The target was the UPF0102 protein DCS79_03480 from Gammaproteobacteria.

Target sequence: MTRETAVATGRRFEALAADYLKVRGCRIAGQNFRCKAGEIDLIVTDAESKLIFVEVRFRSSNRFGGASASVTAHKQRRLRNSAKYYLLTHSEFKTHFCRFDVVALSTNRQTNEIDVNWIKAAFV

Starting minibinder sequence: MMTKAELKREIKIVGYQIVEALSAYWDADMDLQADNSERNKREKARRRNKRYELIAELMELKRELAAA

In silico complex, binder last:
């Protein structure tokens, strides 16, 4: 897989994750938010007005699906710092209940379909 | 009795404090993940409660501003 193909694949899976969340009552507040502290793949609000920072993960195989949901302590720190920066620059959200979710996408080798696993509150 | 200008300044200060309180709450959660003790559970709850107190203060200031 070339570097350009991997980037295009990642953007496609982020779009699938966004659509998956929208169908389930979320509204997109931001996509591919970048700041000095890092990046956040998706930022959404749910029907209860929670502000949710979403990490999108993709694997070509769902061999260890539960392991793909794990976010390292280093990545968690980067996401928290990026979320702090987002809140400082988007004052309308500073009182919202905040949550960090993972949307893990994988290809089912038996069916060649995309399996989506939405892990709510993957970490605080 | 605060003026509109004073209320707007205070709202900005409390807004900043709310974001800092959230960051402190996240730090306490990391401590709890590393050491699942009763002390760390209480500290996480204390920092969550601090944020709730600041949000309540912000809401009161906003009500006062709307009435001014």
């Amino acid at each position: 897989m070339t570097r350009e193909t991997a980037v295009a694949t990642g953007r496609r899976f982020e779009a699938l994750a966004a659509d998956y969340l929208k169908v389930r009552g979320c509204r997109i507040a931001g996509q591919n938010f970048r700041c000095k502290a890092g990046e956040i793949d998706l930022i959404v609000t749910d029907a209860e007005s929670k502000l949710i920072f979403v990490e999108v993960r993709f694997r070509s195989s769902n061999r260890f699906g539960g392991a793909s949901a794990s976010v390292t302590a280093h990545k968690q720190r980067r996401l928290r710092n990026s979320a702090k920066y987002y809140l400082l620059t988007h004052s309308e959200f500073k009182t919202h209940f905040c949550r960090f979710d993972v949307v893990a996408l994988s290809t089912n080798r038996q069916t060649n379909e995309i399996d989506v696993n939405w892990i709510k509150a993957a970490f605080v | 009795m605060m003026t509109k200008a004073e209320l707007k300044r205070e709202i900005k200060i409390v807004g900043y404090q709310i974001v800092e309180a959230l960051s402190a709450y996240w730090d306490a959660d990391m401590d709890l993940q590393a050491d699942n003790s009763e002390r760390n559970k209480r500290e996480k709850a204390r920092r969550r409660n601090k944020r709730y107190e600041l949000i309540a203060e912000l809401m009161e200031l906003k009500r006062e501003l709307a009435a001014a």

All structures and effects described here came from computation, and none was measured in an experiment.

The first variant combined the binder mutations Met30Leu and Tyr52Asn. Met30, in helix 1, lay against target Arg80, while Tyr52, in helix 2, had no consistent contact with the target. The pair ranked far worse than the starting design, which remained the parent sequence. The variant could not be placed on the target with confidence, so there were no new contacts to interpret, and this result could not assign the loss to either mutation.

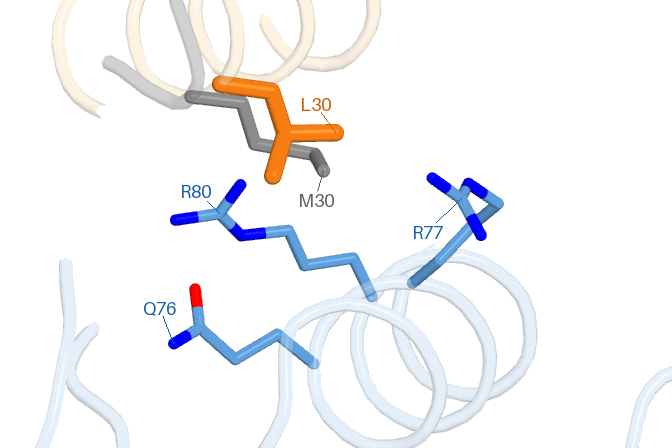
Met30Leu near target Gln76, Arg77 and Arg80, with the old side chain in gray, the new one in orange and target residues in blue. Throughout, dashed lines are the polar contacts of just the one model drawn; the text follows the consensus of the predictions, so the two can differ.

Lys62Met changed a helix 2 residue that did not engage the target. The calculation disfavored it. Met62 found no partner either; elsewhere, binder Tyr25 came to rest on target Val124, and binder Val19 lost touch with target Lys84. An indirect shift of the binder was possible, but the contacts gave no clear explanation.

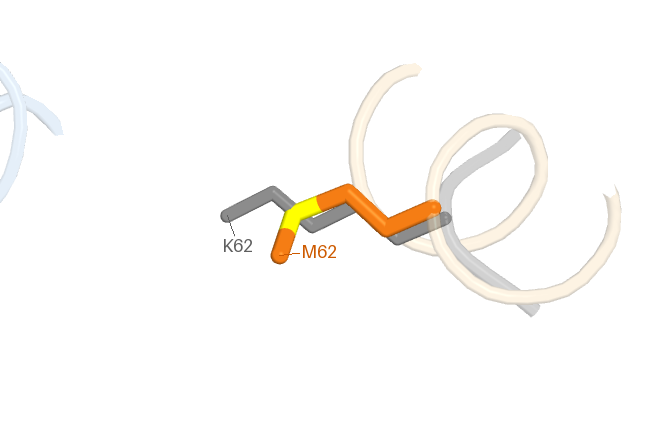
Lys62Met, with no target residue close enough to be drawn.

Ser23Thr and Asp29Glu were made together in helix 1, where Ser23 only grazed target Lys84 and Asp29 rested on target Val124. The modelled interface improved, and this variant became the parent sequence. Thr23 now sat against Lys84, and Glu29 kept the contact with Val124. Each mutation added a carbon while preserving the character of the side chain, which may have allowed a closer fit, although their contributions could not be separated here.

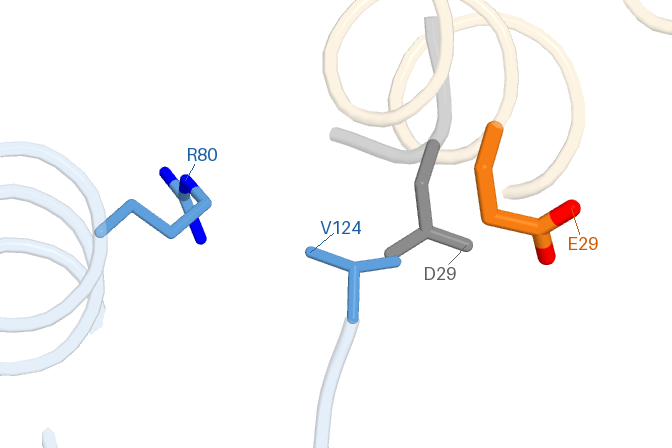
Asp29Glu beside target Arg80 and Val124.

Met30Leu was then made alone, in a parent sequence whose Met30 touched both Arg80 and Val124 of the target. It ranked better and was carried forward. Leu30 stayed against Val124 but no longer met Arg80. Leucine is branched and less flexible than methionine, and it may have fitted the nonpolar valine at a smaller cost in freedom of movement. The result cast suspicion on Tyr52Asn in the first variant, though the parent sequences differed.

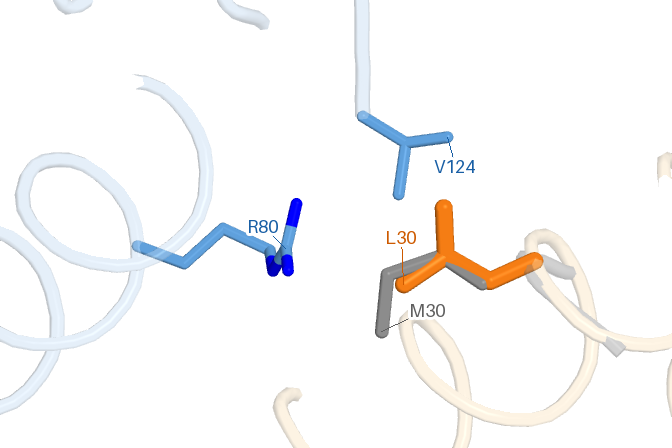
Met30Leu with target Arg80 and Val124.

Another helix 1 variant paired Gly15Lys with Glu29Asp. Gly15 had only brushed target Lys94, and Glu29 had lain against target Val124. This combination was strongly disfavored. Lys15 formed a hydrogen bond to target Ser91, and Asp29 added a salt bridge to target Arg80 while still touching Val124. Binder Leu30 left Val124 for target Ala73, and binder Gln33 gained a hydrogen bond to target Gln76. The new polar contacts apparently did not compensate for the altered packing.

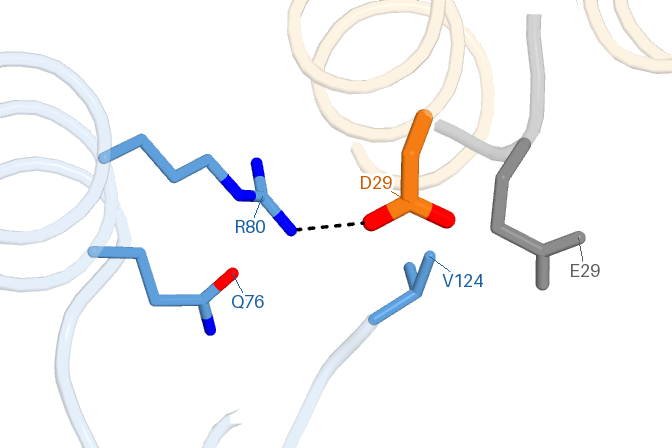
Glu29Asp among target Gln76, Arg80 and Val124.

Tyr25Phe removed the hydroxyl from a helix 1 side chain that had no lasting partner on the target. The ranking was essentially unchanged, and the parent sequence was kept. Phe25 also stayed out of the interface, which suggested that the hydroxyl mattered little there.

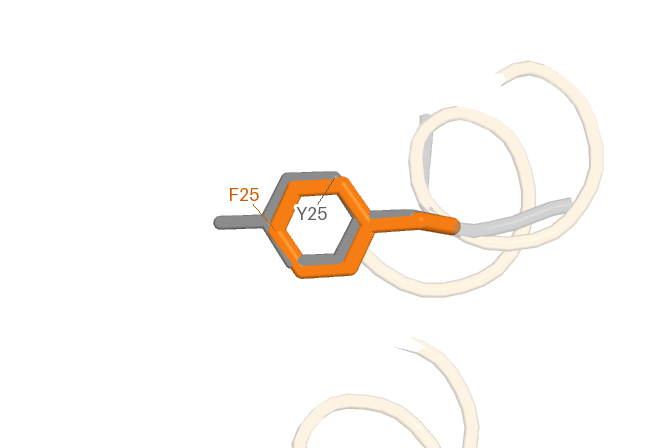
Tyr25Phe, with no target residue near enough to show.

In helix 2, Asn49Asp was combined with Arg51His. Asn49 made no regular contact, whereas Arg51 donated hydrogen bonds to the backbone of target Lys94 and His96. The variant was inferior by the score. Neither new residue engaged the target; binder Leu58 settled on target Thr95, and binder Val19 lost target Lys94. Histidine is shorter than arginine and probably could not reach the same backbone carbonyls, but a contribution from the new charge at position 49 could not be excluded.

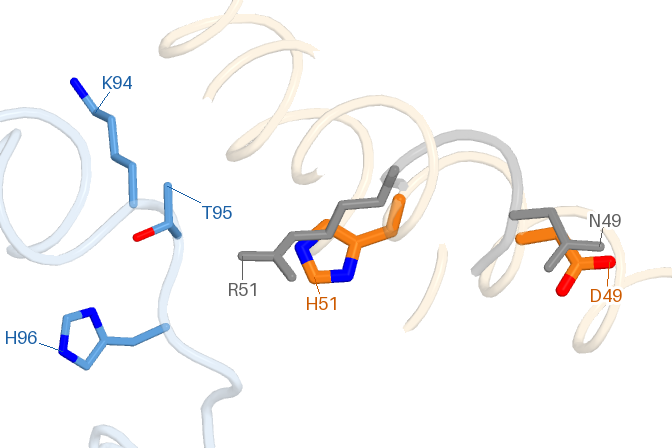
Arg51His and Asn49Asp, shown with target Lys94, Thr95 and His96.

Glu29Asp on its own shortened the binder side chain that rested on target Val124, leaving its charge the same. The modelled interface deteriorated sharply. Asp29 still touched Val124, but the neighboring binder residue Leu30 no longer did. The extra methylene of glutamate therefore seemed to help this turn of the helix sit so that both residues could reach the valine. It also pointed to Asp29Glu as a likely source of the earlier gain made with Ser23Thr.

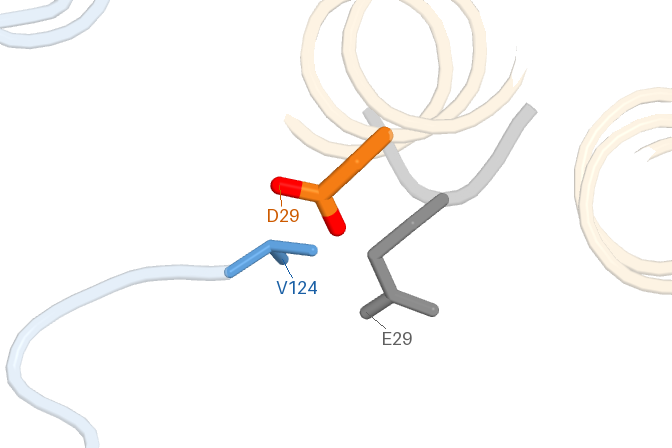
Glu29Asp next to target Val124.

Met59His replaced a helix 2 residue in marginal contact with target Thr95. It was computed to be about neutral and was not retained. His59 made no persistent contact, so the light touch of the methionine on this target loop had probably contributed little.

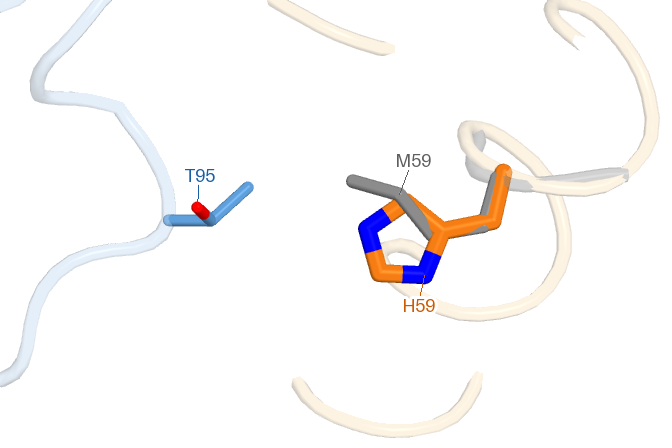
Met59His near target Thr95.

Gly15Lys, made alone, put a long, positively charged side chain where helix 1 had just skimmed target Lys94. It ranked worse than the parent sequence. Lys15 formed a hydrogen bond to target Ser91 and lay along Lys94, so the loss came despite added contacts. Bringing two lysines together may have caused repulsion, and ordering a flexible side chain may have cost more than the hydrogen bond returned.

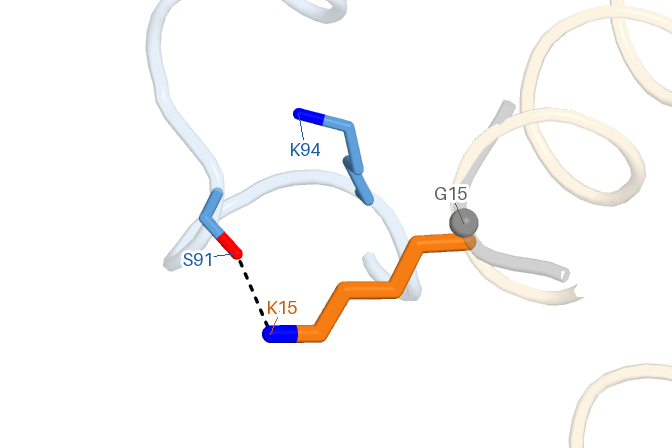
Gly15Lys with target Ser91 and Lys94.

Thr23Pro altered the helix 1 residue that leaned on target Lys84. The calculation found it highly unfavorable. Pro23 kept only a faint contact with Lys84, and binder Leu22 came away from target Cys98. Proline lacks the amide hydrogen needed for helical hydrogen bonding, so it probably distorted the helix in the middle of the binding face and displaced its neighbor.

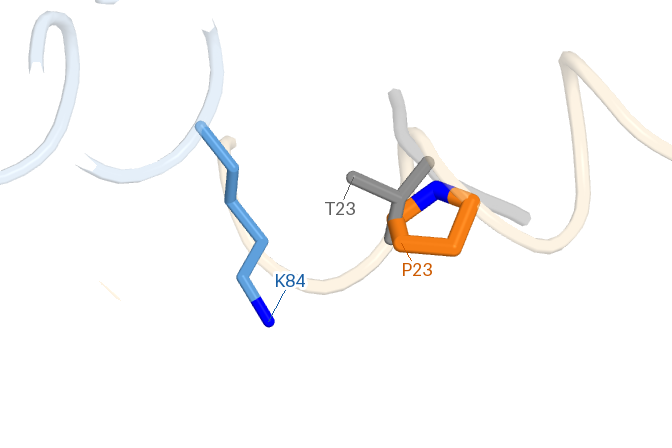
Thr23Pro beside target Lys84.

Thr23Ala trimmed the same threonine, which lay against target Lys84, to a methyl group. This variant ranked about level with the parent sequence, and Thr23 stayed. Ala23 still made contact with Lys84. Neither the hydroxyl nor the branching of threonine appeared essential, and a small residue compatible with the helix seemed sufficient.

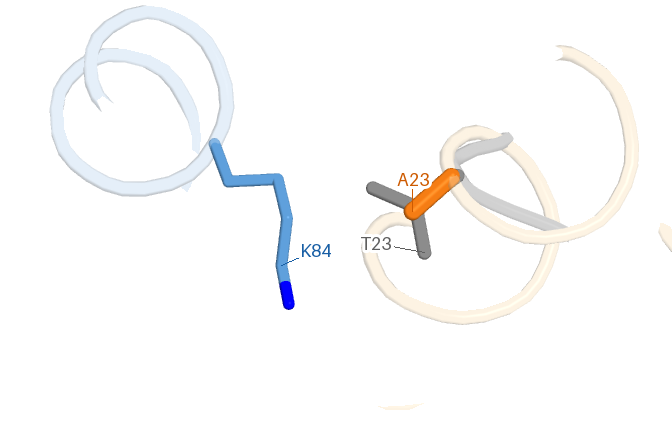
Thr23Ala beside target Lys84.

Glu20Met exchanged a charged residue for a nonpolar one in helix 1, where Glu20 had formed a salt bridge with target Lys84. The mutation was favored by the calculation and entered the parent sequence. Met20 lay across both Lys84 and Leu88 of the target. Lysine has a long hydrocarbon stem beneath its charge, and that stem and the nearby leucine probably offered a continuous nonpolar patch. Covering it may have been worth more than a salt bridge competing with water.

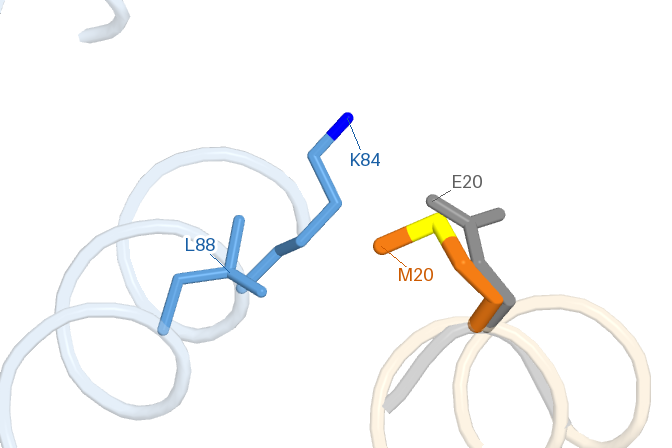
Glu20Met with target Lys84 and Leu88.

Gly15Lys and Glu29Asp were next combined in the parent sequence carrying Met20, where Gly15 lightly touched target Lys94 and Glu29 sat on target Val124. The variant was far inferior by the score. Lys15 again made a hydrogen bond to target Ser91, and Asp29 formed a salt bridge with target Arg80 while retaining Val124. Binder Trp26 gained target Ala83, binder Val19 lost target Lys84, and binder Leu30 moved from Val124 to Arg80. As before, the departure of Leu30 from the valine was a plausible part of the cost.

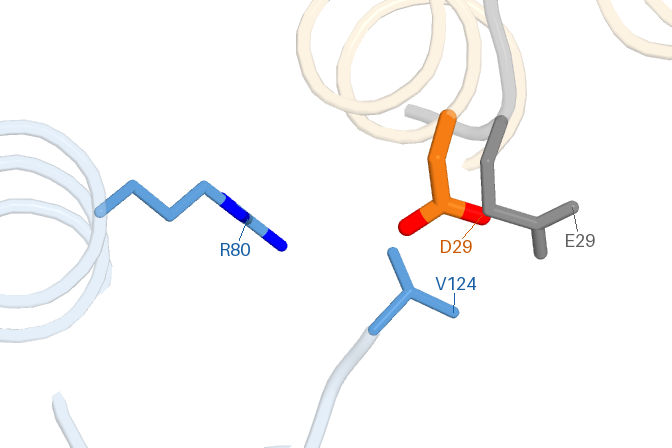
Glu29Asp, from the variant that also carried Gly15Lys, with target Arg80 and Val124.

Gly15Lys was also paired with Leu58Ala in helix 2. Both original residues were at the fringe of the interface, Gly15 by target Lys94 and Leu58 by target Thr95. The change was computed to be unfavorable. Lys15 lay against Lys94 with a hydrogen bond to target Ser91, while Ala58 had no stable contact. Binder Ile18 picked up Thr95, and binder Val19 lost target Lys84. The outcome resembled that of Gly15Lys alone, so the lysine could have accounted for it, leaving the effect of Leu58Ala uncertain.

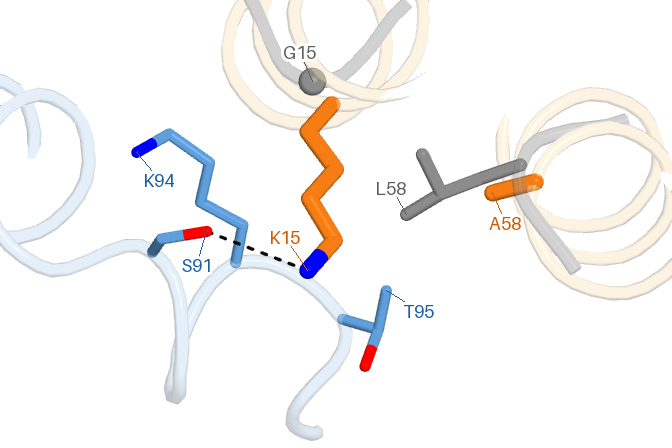
Gly15Lys and Leu58Ala, shown with target Ser91, Lys94 and Thr95.

The single mutation Glu29Asp was repeated with Met20 present, again at the binder's contact with target Val124. It ranked far worse. Asp29 held on to Val124 and binder Trp26 gained target Ala83, but binder Leu30 traded Val124 for target Arg80. Every variant carrying Glu29Asp had separated Leu30 from Val124, whether or not a salt bridge formed, which supported the inference that side-chain length at position 29 governed the local fit.

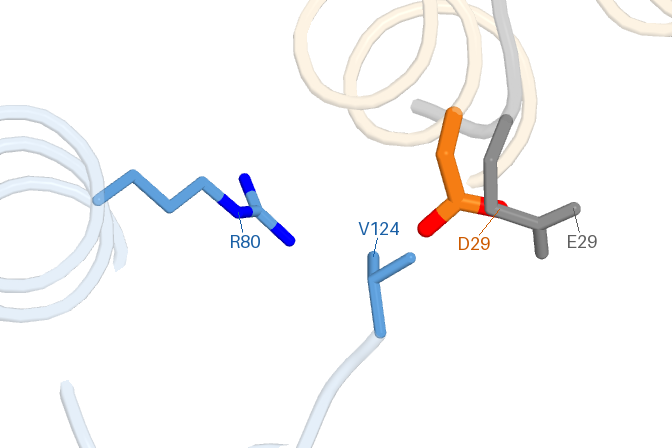
Glu29Asp as a single mutation, with target Arg80 and Val124.

Glu38Gly removed a helix 2 side chain that made no sustained contact with the target. The modelled interface neither improved nor deteriorated appreciably, and Glu38 was kept. Gly38 was likewise uninvolved. Glycine tends to weaken helices, but any such cost at this position did not show in the ranking.

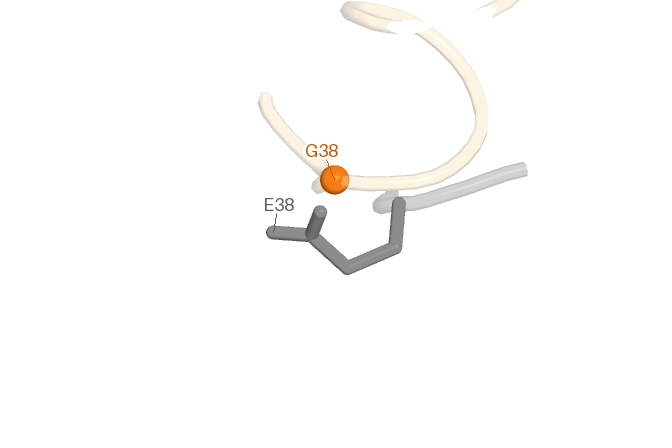
Glu38Gly, with no target residue within drawing distance.

Lys4Arg swapped one positive residue for another near the beginning of helix 1, where the lysine had no regular target partner. The calculation was largely indifferent, and the parent sequence was left as it was. Arg4 did not engage the target either, consistent with a conservative change outside the interface.

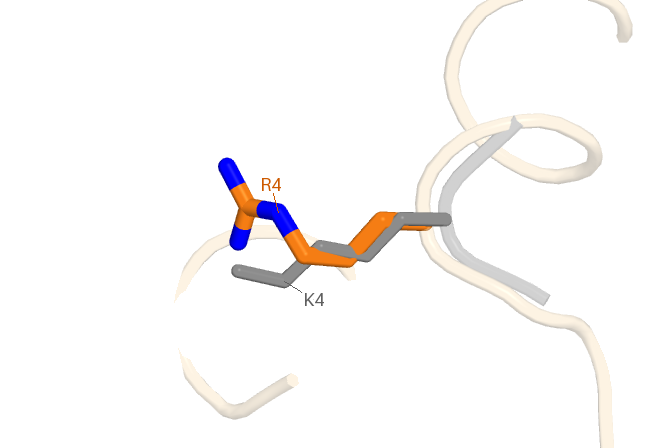
Lys4Arg, with no target residue close enough to appear.

The best design overall carried Glu20Met, Ser23Thr, Asp29Glu and Met30Leu. It ranked far better than the starting design, and its interface was predicted with confidence.

Final sequence: MMTKAELKREIKIVGYQIVMALTAYWDAELDLQADNSERNKREKARRRNKRYELIAELMELKRELAAA

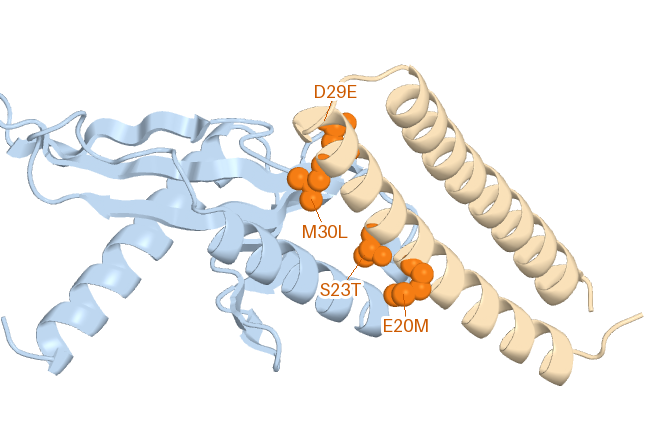
The whole final complex, with the target in pale blue, the binder in pale orange and the side chains that differ from the start as orange spheres.

Taken together, the predictions favored a binder that presented a largely nonpolar face along an unbroken helix 1. Binder Tyr16, Val19 and Met20 together covered the helical target surface formed by Lys84, Leu87, Leu88 and Lys94, with methionine preferred to a salt-bridging glutamate at position 20. Binder Leu22 met target Cys98, and the large ring of binder Trp26 lay against target Arg80, Phe100 and Val124. On helix 2, Ile55 and Met59 rested on target Thr95, and Arg51 supplied a long hydrogen-bond donor for the backbone of target Lys94 and His96. Binder positions 16, 19, 22, 26 and 55 were never varied, so their importance was inferred from contacts alone.

Around target Val124, the calculation preferred glutamate at binder position 29 and leucine at position 30, while position 23 accepted threonine or alanine. It disfavored aspartate at 29, proline at 23 and lysine in place of Gly15, as well as the variant that lost Arg51. Mutations outside the interface brought no gain, and Lys62Met and the variant containing Tyr52Asn ranked below their parent sequence. For this target, the predictions favored close nonpolar packing and side chains of suitable length over additional hydrogen bonds or salt bridges.